Scientist: The target is the enamine deaminase RidA (YjgF/YER057c/UK114 family) from Actinomycetes: MGKVIQMERTPINPWSWSVTLGFDQATLVEGHRRQLVCSGQDAVDANGTPLHPDDMAAQIELAMDNLQEVLDGAEMTLANVVRLNVYSTDVDELFKHFPLITERFGGNRFATSVLGVARLAAPQLKVLLEATAVD

The starting nanobody, numbered sequentially along its chain, is: EVQLQASGGGLVQPGGSLRLSCAASGINIGLVVMSWYRQAPGKQREVVATIVFMGITEYQDSVEGRFTISRDMAKNTVYLQMNSLKPEDTAVYFCNARYARKGGAEYWGQGTQVTVSS

The predicted pose of the binder on its target:
């Protein structure tokens, strides 16, 4: 006797503080068919050239656009993301613009970490998004 | 419907204090950019203080050290504590909420008058 195979995602929040900031303490995923593990997405054009130096907001927008392109390549959307790591060379500056990221996800919540790093691969880049998506 | 209800204005002597409140409904103040603006007679409206994700704050130079923006997430309410008030702080104060994305919605509360005079 088998159950109907359907992907389920359950937010796990022993505490509620992260919910008001748009993320969950964990995302439990059960019964998914595919998992997309993305490389980091940052503010580069189609040739890999960094754009928008010194402009955190523009870099976030382009990194989010690039993430969406990668997801589209697997016929997924931002709604399929269950984990996001955000790396930045300036976390305080990132936080000033962080609603740009949460708004792109449309209020969807999932597991998120934000980390400061000394630099990204290209010195002009200030932010990188690393996602895992499922369906 | 998003609503921002600002309150707490009044008449105060120089050196005094006031606390403004902005009760928000229909919007999560933790996920948007919340600001206090002010507009003095004959002047353009200007941003005074901003609070955003993780409690990051910014202040206009003329009020830094005297004003403190804060919030209570459980009440979905933003505050402006104004200390050491000066006559030049006299203005109508407005609460503002906006989505950060280009073209994102912006909401204004009705103003609350702050008057600083001897």
């Amino acid at each position: 006797m088998g159950k109907v195979i359907q992907m389920e995602r359950t937010p796990i929040n022993p505490w509620s503080w992260s919910v008001t900031l748009g993320f969950d303490q964990a995302t439990l995923v059960e019964g998914h068919r595919r998992q997309l593990v993305c490389s980091g997405q940052d503010a580069v054009d189609a040739n890999g050239t960094p754009l928008h130096p010194d402009d955190m907001a523009a870099q976030i927008e382009l990194a989010m656009d690039n993430l969406q392109e990668v997801l589209d390549g697997a016929e997924m959307t931002l709604a399929n993301v269950v984990r996001l790591n955000v790396y930045s060379t300036d976390v305080d500056e990132l936080f000033k613009h962080f609603p740009l990221i949460t708004e792109r996800f449309g209020g969807n919540r999932f597991a998120t970490s934000v980390l400061g790093v000394a630099r990204l691969a290209a010195p002009q880049l200030k932010v990188l998004l690393e996602a895992t998506a499922v369906d | 419907e998003v609503q921002l209800q600002a309150s707490g204005g009044g008449l105060v002597q120089p050196g005094g204090s006031l606390r403004l409140s902005c009760a928000a409904s229909g919007i999560n103040i933790g996920l948007v950019v919340m600001s206090w603006y002010r507009q003095a007679p004959g002047k353009q409206r200007e941003v005074v203080a901003t609070i955003v994700f993780m409690g990051i704050t910014e202040y206009q130079d003329s009020v830094e050290g005297r004003f403190t923006i804060s919030r209570d997430m459980a009440k979905n309410t933003v505050y402006l504590q104004m200390n050491s008030l000066k006559p030049e702080d006299t203005a109508v104060y407005f609460c503002n909420a906006r989505y950060a994305r280009k073209g994102g919605a912006e909401y204004w509360g009705q103003g609350t008058q702050v008057t600083v005079s001897s």

Colleague: Every structure and effect here comes from computational prediction rather than measurement.

Scientist: The binder's Gly30, in CDR1, only grazes the target's Thr20. How does Gly30Arg look for binding?

Colleague: Poor; predicted binding deteriorates sharply, and no reliable pose emerges. Arginine may be too bulky here, or the loop may need glycine's flexibility. The starting design remains our template, the best so far.

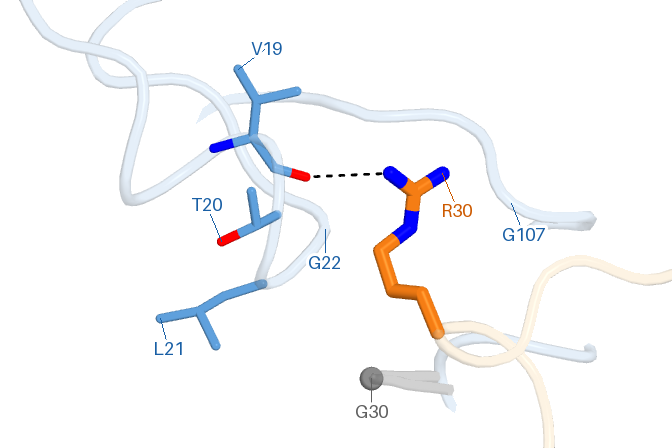
Gly30Arg near target Thr20, Leu21 and Gly22, with the old side chain gray, the new one orange and target residues blue. Dashes in these pictures mark polar contacts in a single prediction; the text counts only contacts that most of the models share.

Scientist: Binder Leu31 rests against target Leu21, and Ile56, in CDR2, against target Phe95 and Lys96. What does Leu31Phe+Ile56Val do to the bound state?

Colleague: It is predicted to be strongly destabilised, with no dependable placement of the binder. One side chain grows while another shrinks, and this candidate alone cannot separate their effects.

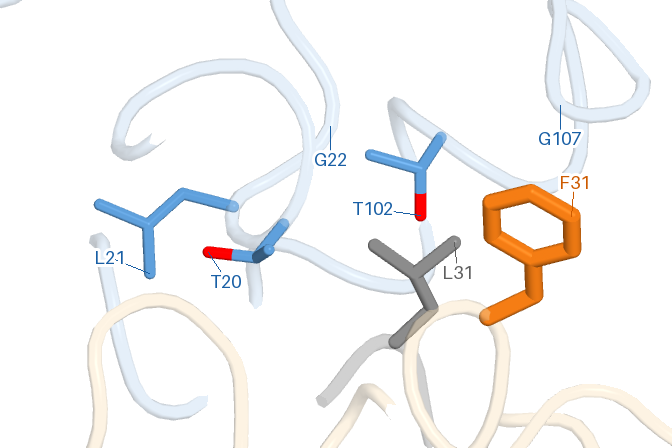
Leu31Phe near target Thr20, Leu21, Gly22 and Thr102.

Scientist: In CDR3, Ala100 touches the target's Pro99 and Leu100, and its backbone hydrogen-bonds to target Glu103. Does the binder attach better after Ala100Met?

Colleague: Yes, much better in the prediction. Methionine keeps those contacts and also reaches target His97. Its long, flexible side chain probably covers nonpolar surface that alanine leaves open. This becomes the template.

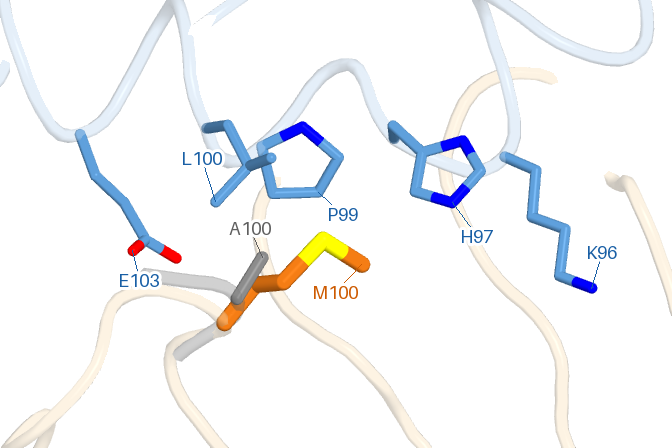
Ala100Met beside target His97, Pro99, Leu100 and Glu103.

Scientist: With that methionine against the target's His97, Pro99 and Leu100, is the binder improved by Met100Asn?

Colleague: It appears not; predicted binding worsens greatly, and the pose becomes uncertain. A short, polar amide is probably a poor partner for proline and leucine, since burying it costs hydrogen bonds to water.

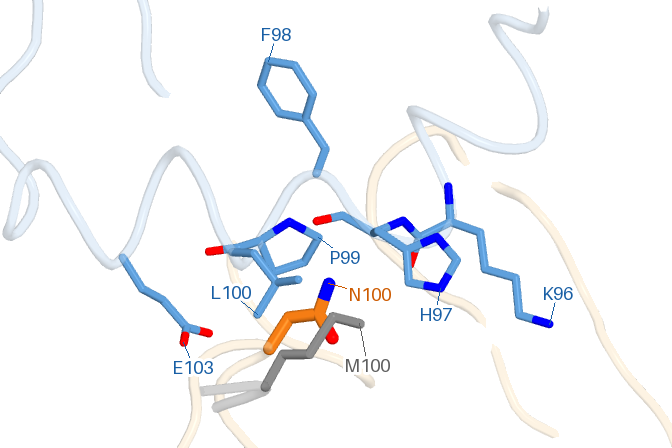
Met100Asn, overlaid on the earlier pose, beside target His97, Pro99 and Leu100.

Scientist: Phe53, in CDR2, sits against the target's Leu21, Phe95 and Phe98. Is Phe53Ala deleterious?

Colleague: Yes, severely so in the prediction, which finds no convincing pose. A methyl group cannot span those three hydrophobic residues, so the binder likely loses an anchor.

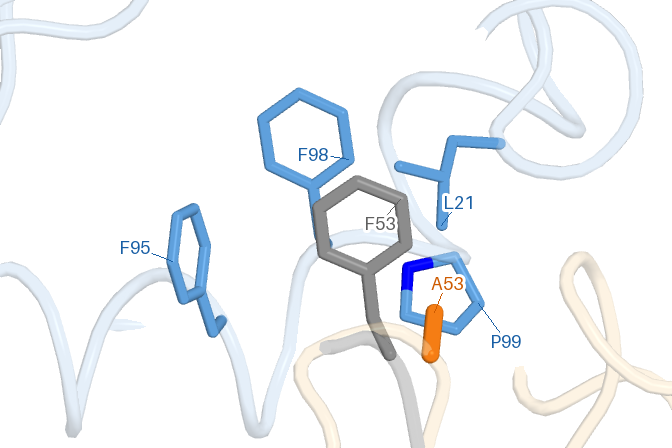
Phe53Ala, overlaid on the earlier pose, with target Leu21, Phe95 and Phe98.

Scientist: Binder Arg101 forms a salt bridge with target Glu61 and touches target Leu100, Glu103 and the like-charged Arg104. Its backbone also bonds to Glu103. Is the Arg101Tyr candidate tighter or looser than the template?

Colleague: Looser, as modelled. Tyrosine keeps only the contact and backbone bond with Glu103. Losing the positive charge and the other contacts probably outweighs any relief from repulsion by Arg104.

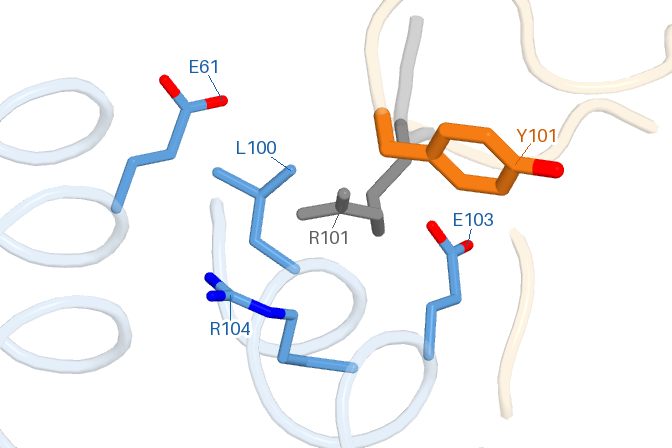
Arg101Tyr among target Glu61, Leu100, Glu103 and Arg104.

Scientist: Back at binder Met100, which covers target His97, Pro99 and Leu100, how does Met100Leu look?

Colleague: Poor; expected binding deteriorates. Leucine keeps the same partners and the backbone bond, but the binder's Arg101 loses touch with target Leu100. The branched side chain may fit less comfortably and shift its neighbour, so methionine stays.

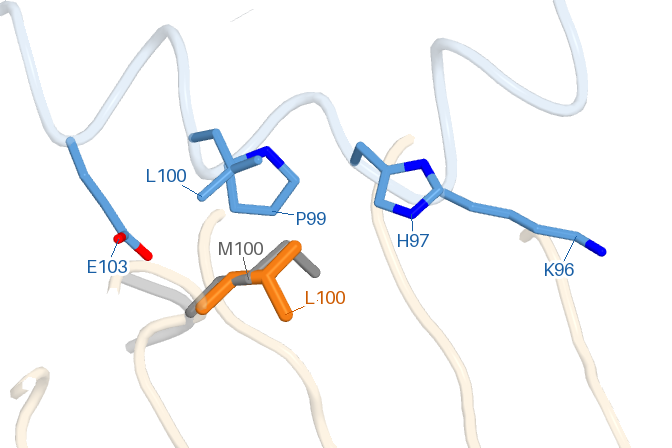
Met100Leu beside target His97, Pro99, Leu100 and Glu103.

Scientist: Tyr99, also in CDR3, leans on the target's Glu103. How would you characterise the impact of Tyr99Ile on the bound state?

Colleague: The modelled complex is greatly destabilised. Isoleucine still touches Glu103, while binder Ile56 loses a contact that it has with target Asp92 in the template. Those changes hardly explain so large a drop.

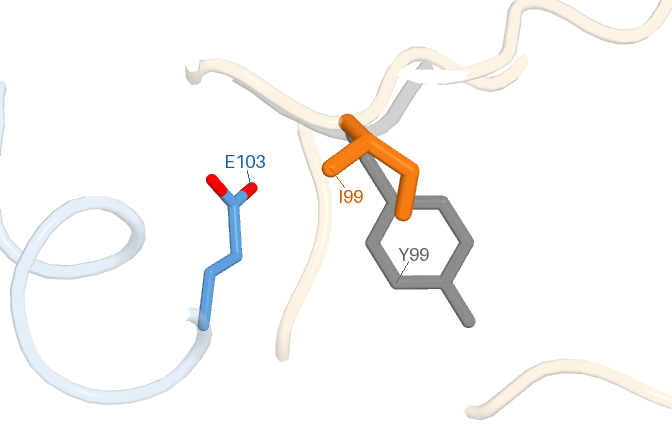
Tyr99Ile next to target Glu103.

Scientist: Binder Phe53 and Met54 both meet target Leu21 and Phe95, and Phe53 also meets Phe98. Does Phe53Tyr+Met54Tyr make the binder attach better?

Colleague: Yes, it is predicted to attach better. Both tyrosines keep those contacts, Tyr53 adds a hydrogen bond to the backbone of Leu21, and binder Leu31 gains target Thr102. Rings with a polar tip plausibly suit a hydrophobic patch bordered by exposed backbone, though neither mutation can be credited alone. Both enter the template.

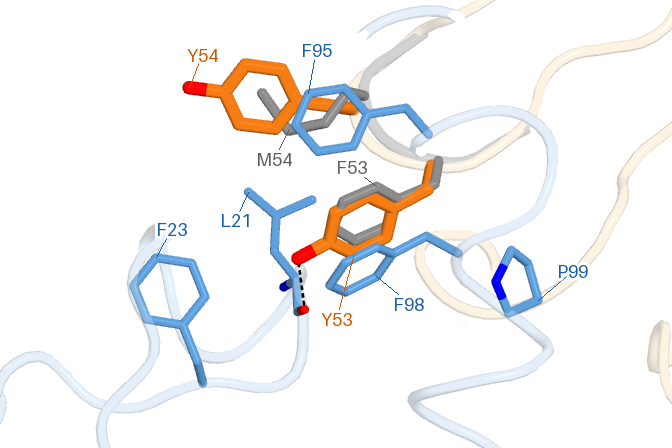
Phe53Tyr+Met54Tyr against target Leu21, Phe23, Phe95 and Phe98.

Scientist: Val52, in CDR2, contacts the target's Lys96 and Pro99. Is the binder improved by Val52Lys?

Colleague: It appears not; computed binding is far worse, with no trustworthy pose. Placing a positive charge beside Lys96 probably causes repulsion where an uncharged side chain could sit along the lysine's hydrocarbon stem.

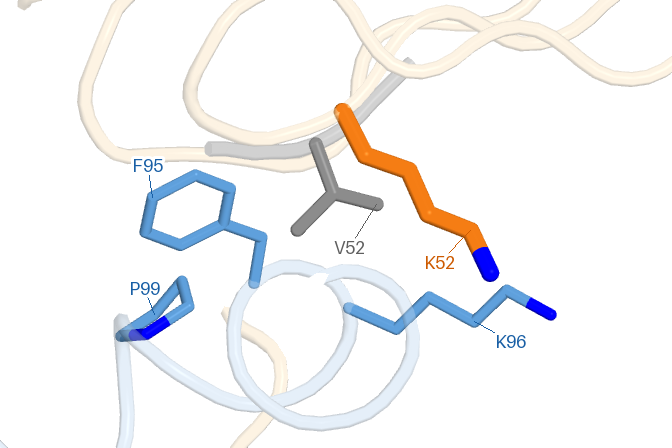
Val52Lys near target Phe95, Lys96 and Pro99.

Scientist: Binder Ile56 lies against target Asp92, Phe95 and Lys96. Is Ile56Gly deleterious to binding?

Colleague: Yes, it is predicted to be highly deleterious. Glycine makes no persistent contact with the target, and binder Val52 loses target Pro99. Removing the side chain likely leaves a gap and loosens CDR2.

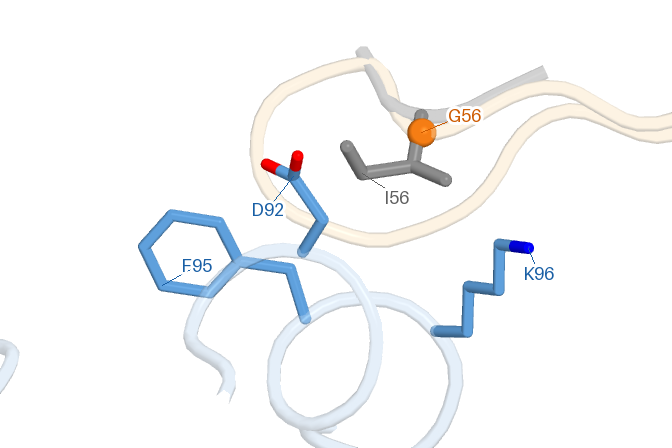
Ile56Gly beside target Asp92, Phe95 and Lys96.

Scientist: Starting from the same isoleucine and its three partners, is Ile56Val on its own tighter or looser?

Colleague: Neither; predicted affinity roughly matches the template, which keeps isoleucine. Valine gives up Asp92 but holds Phe95 and Lys96, suggesting that these two matter more. It also points to Leu31Phe as the trouble in the earlier pair, although the template has changed since.

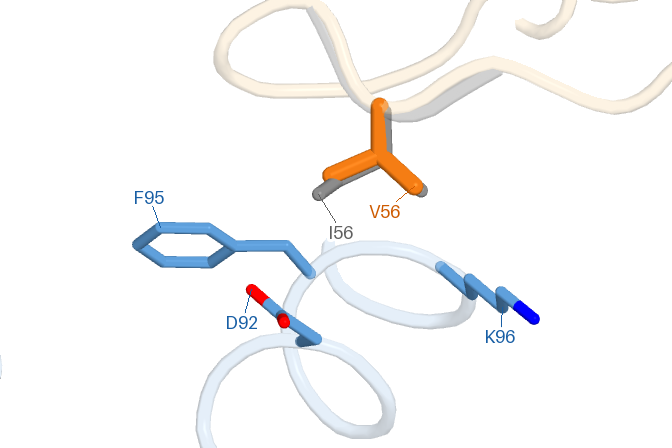
Ile56Val beside target Asp92, Phe95 and Lys96.

Scientist: The binder's Leu31 now touches target Leu21, Gly22 and Thr102. How does Leu31Glu look?

Colleague: Very poor; predicted binding falls steeply, and the binder finds no settled position. A carboxylate would probably be partly buried here, with no positive partner among those residues.

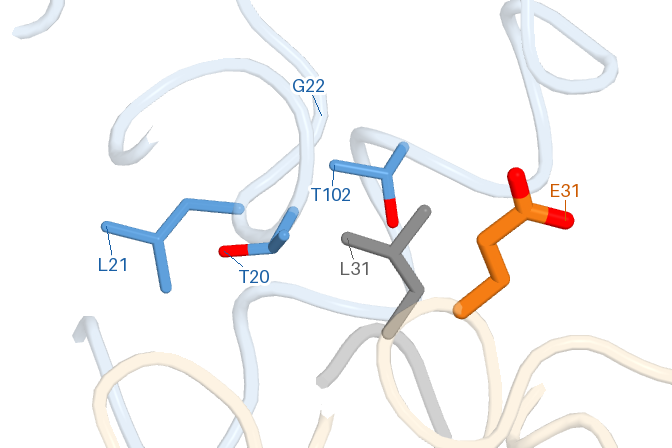
Leu31Glu near target Leu21, Gly22 and Thr102.

Scientist: Binder Met100 still spans target His97, Pro99 and Leu100. What does the reversion Met100Ala do to the bound state?

Colleague: It destabilises the predicted complex. Alanine retains Pro99, Leu100 and the backbone bond to Glu103, but loses His97. Since leucine reaches His97 and also falls short, methionine's advantage seems to combine reach with flexibility.

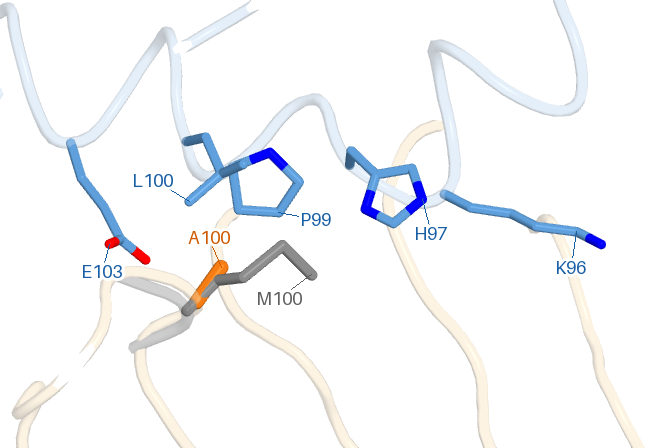
Met100Ala beside target His97, Pro99, Leu100 and Glu103.

Scientist: Binder Leu31 meets target Leu21, Gly22 and Thr102, while Tyr53 bonds to the Leu21 backbone and touches Leu21, Phe95 and Phe98. Is attachment better after Leu31Phe+Tyr53Lys?

Colleague: No, it is expected to attach far less well, and no pose is credible. Phenylalanine may crowd its site, and lysine brings charge into a hydrophobic patch. Either could be responsible.

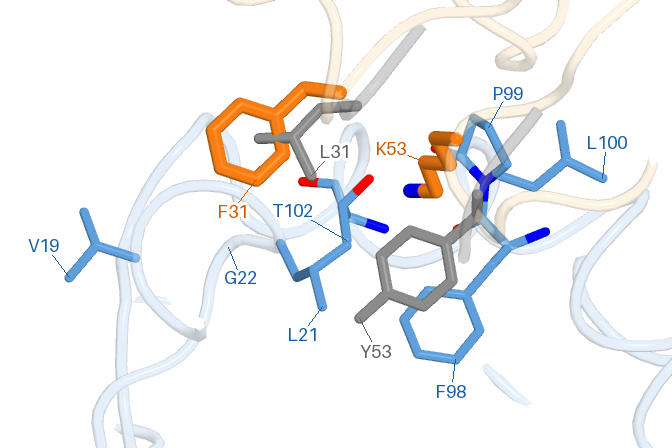
Leu31Phe+Tyr53Lys, overlaid on the earlier pose, near target Leu21, Gly22, Phe98 and Thr102.

Scientist: Binder Arg101 pairs with target Glu61 and lies against Leu100, Glu103 and Arg104. Is the binder improved by Arg101Asp?

Colleague: It appears not; predicted binding worsens drastically, leaving the pose unresolved. Aspartate is short and probably repelled by both glutamates, which would explain why it fares worse than neutral tyrosine.

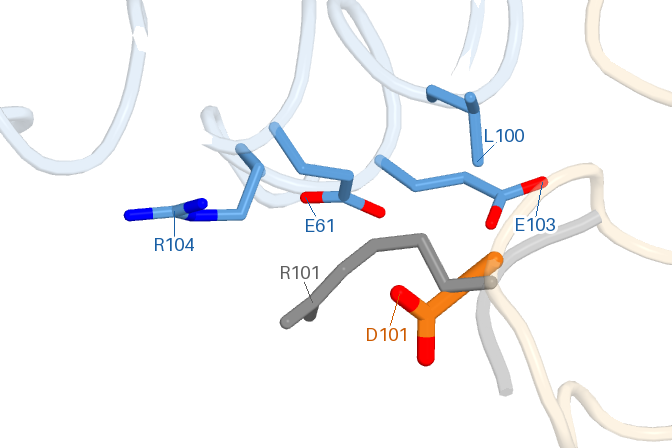
Arg101Asp, overlaid on the earlier pose, among target Glu61, Leu100, Glu103 and Arg104.

Scientist: Take binder Tyr53 again, with its hydrogen bond and its contacts with target Leu21, Phe95 and Phe98. Is Tyr53Asp deleterious?

Colleague: Yes, heavily, according to the prediction, and no clear pose survives. Aspartate removes the ring and puts a charge among nonpolar groups. Together with the alanine result, that suggests this site needs aromatic bulk.

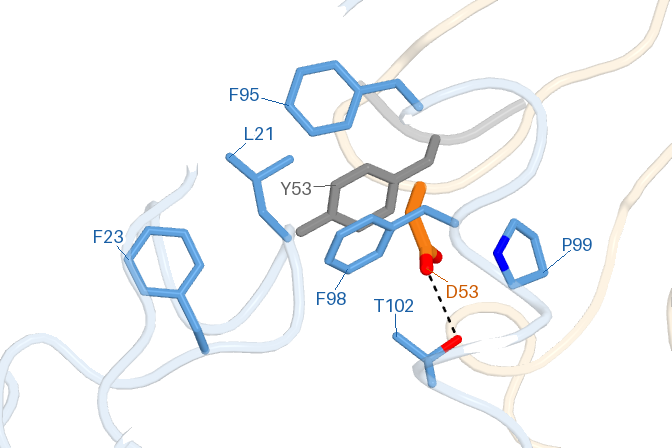
Tyr53Asp among target Leu21, Phe23, Phe95 and Phe98.

Scientist: Binder Val52 sits against target Lys96 and Pro99. Is the Val52Phe candidate tighter or looser than the template?

Colleague: Tighter, by prediction, so it becomes the template. Phenylalanine touches only Lys96, and binder Arg101 loses both its salt bridge to target Glu61 and its contact with target Leu100. The ring may lie favourably along the lysine, but the contacts do not really explain the gain.

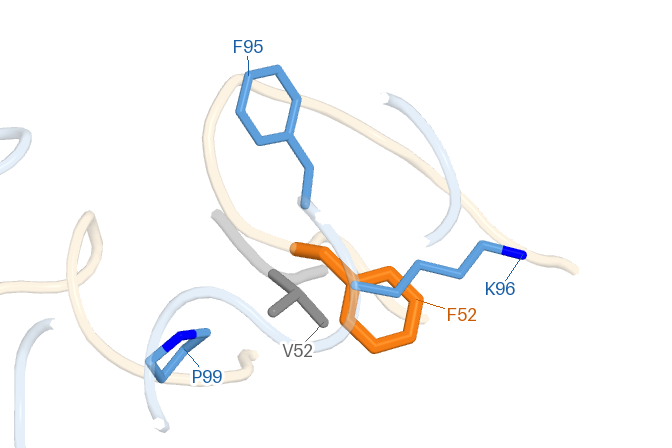
Val52Phe near target Phe95, Lys96 and Pro99.

Scientist: Which design is best overall?

Colleague: The one carrying Val52Phe+Phe53Tyr+Met54Tyr+Ala100Met. It has a confidently modelled interface and is predicted to bind far better than the starting nanobody.

Its sequence is: EVQLQASGGGLVQPGGSLRLSCAASGINIGLVVMSWYRQAPGKQREVVATIFYYGITEYQDSVEGRFTISRDMAKNTVYLQMNSLKPEDTAVYFCNARYMRKGGAEYWGQGTQVTVSS

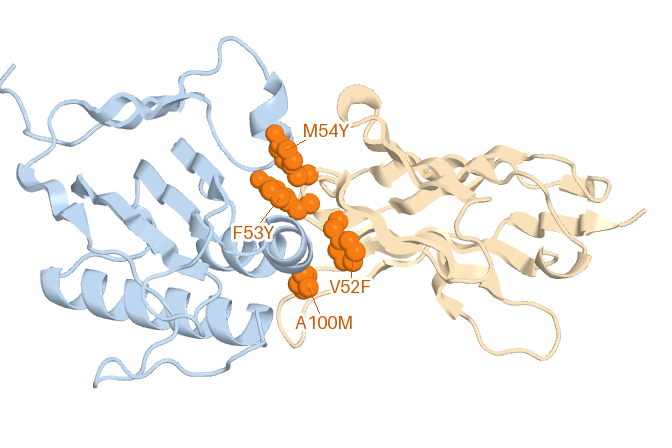
The final complex, with the target pale blue, the binder pale orange and the side chains that differ from the start as orange spheres.

Scientist: So what does this target want from a binder?

Colleague: The predictions favour covering its hydrophobic patch at Leu21, Phe95 and Phe98 with aromatic side chains, here tyrosines at binder positions 53 and 54. Around them, they favour leucine at 31, glycine at 30, phenylalanine at 52 against target Lys96, and isoleucine or valine at 56. Binder Glu58 also forms a salt bridge with Lys96, and Asn28 bonds to the target's Thr20 backbone, though neither is varied here.

In CDR3, they favour tyrosine at 99, methionine at 100 across target His97, Pro99 and Leu100, and arginine at 101. That arginine ends up salt-bridged to target Glu103, which also bonds to the backbone of binder residues 100 and 101.

They disfavour charge or polar amides on the nonpolar patches, a positive residue facing Lys96, a negative one facing the glutamates, and stripping away the side chains at binder positions 53 and 56.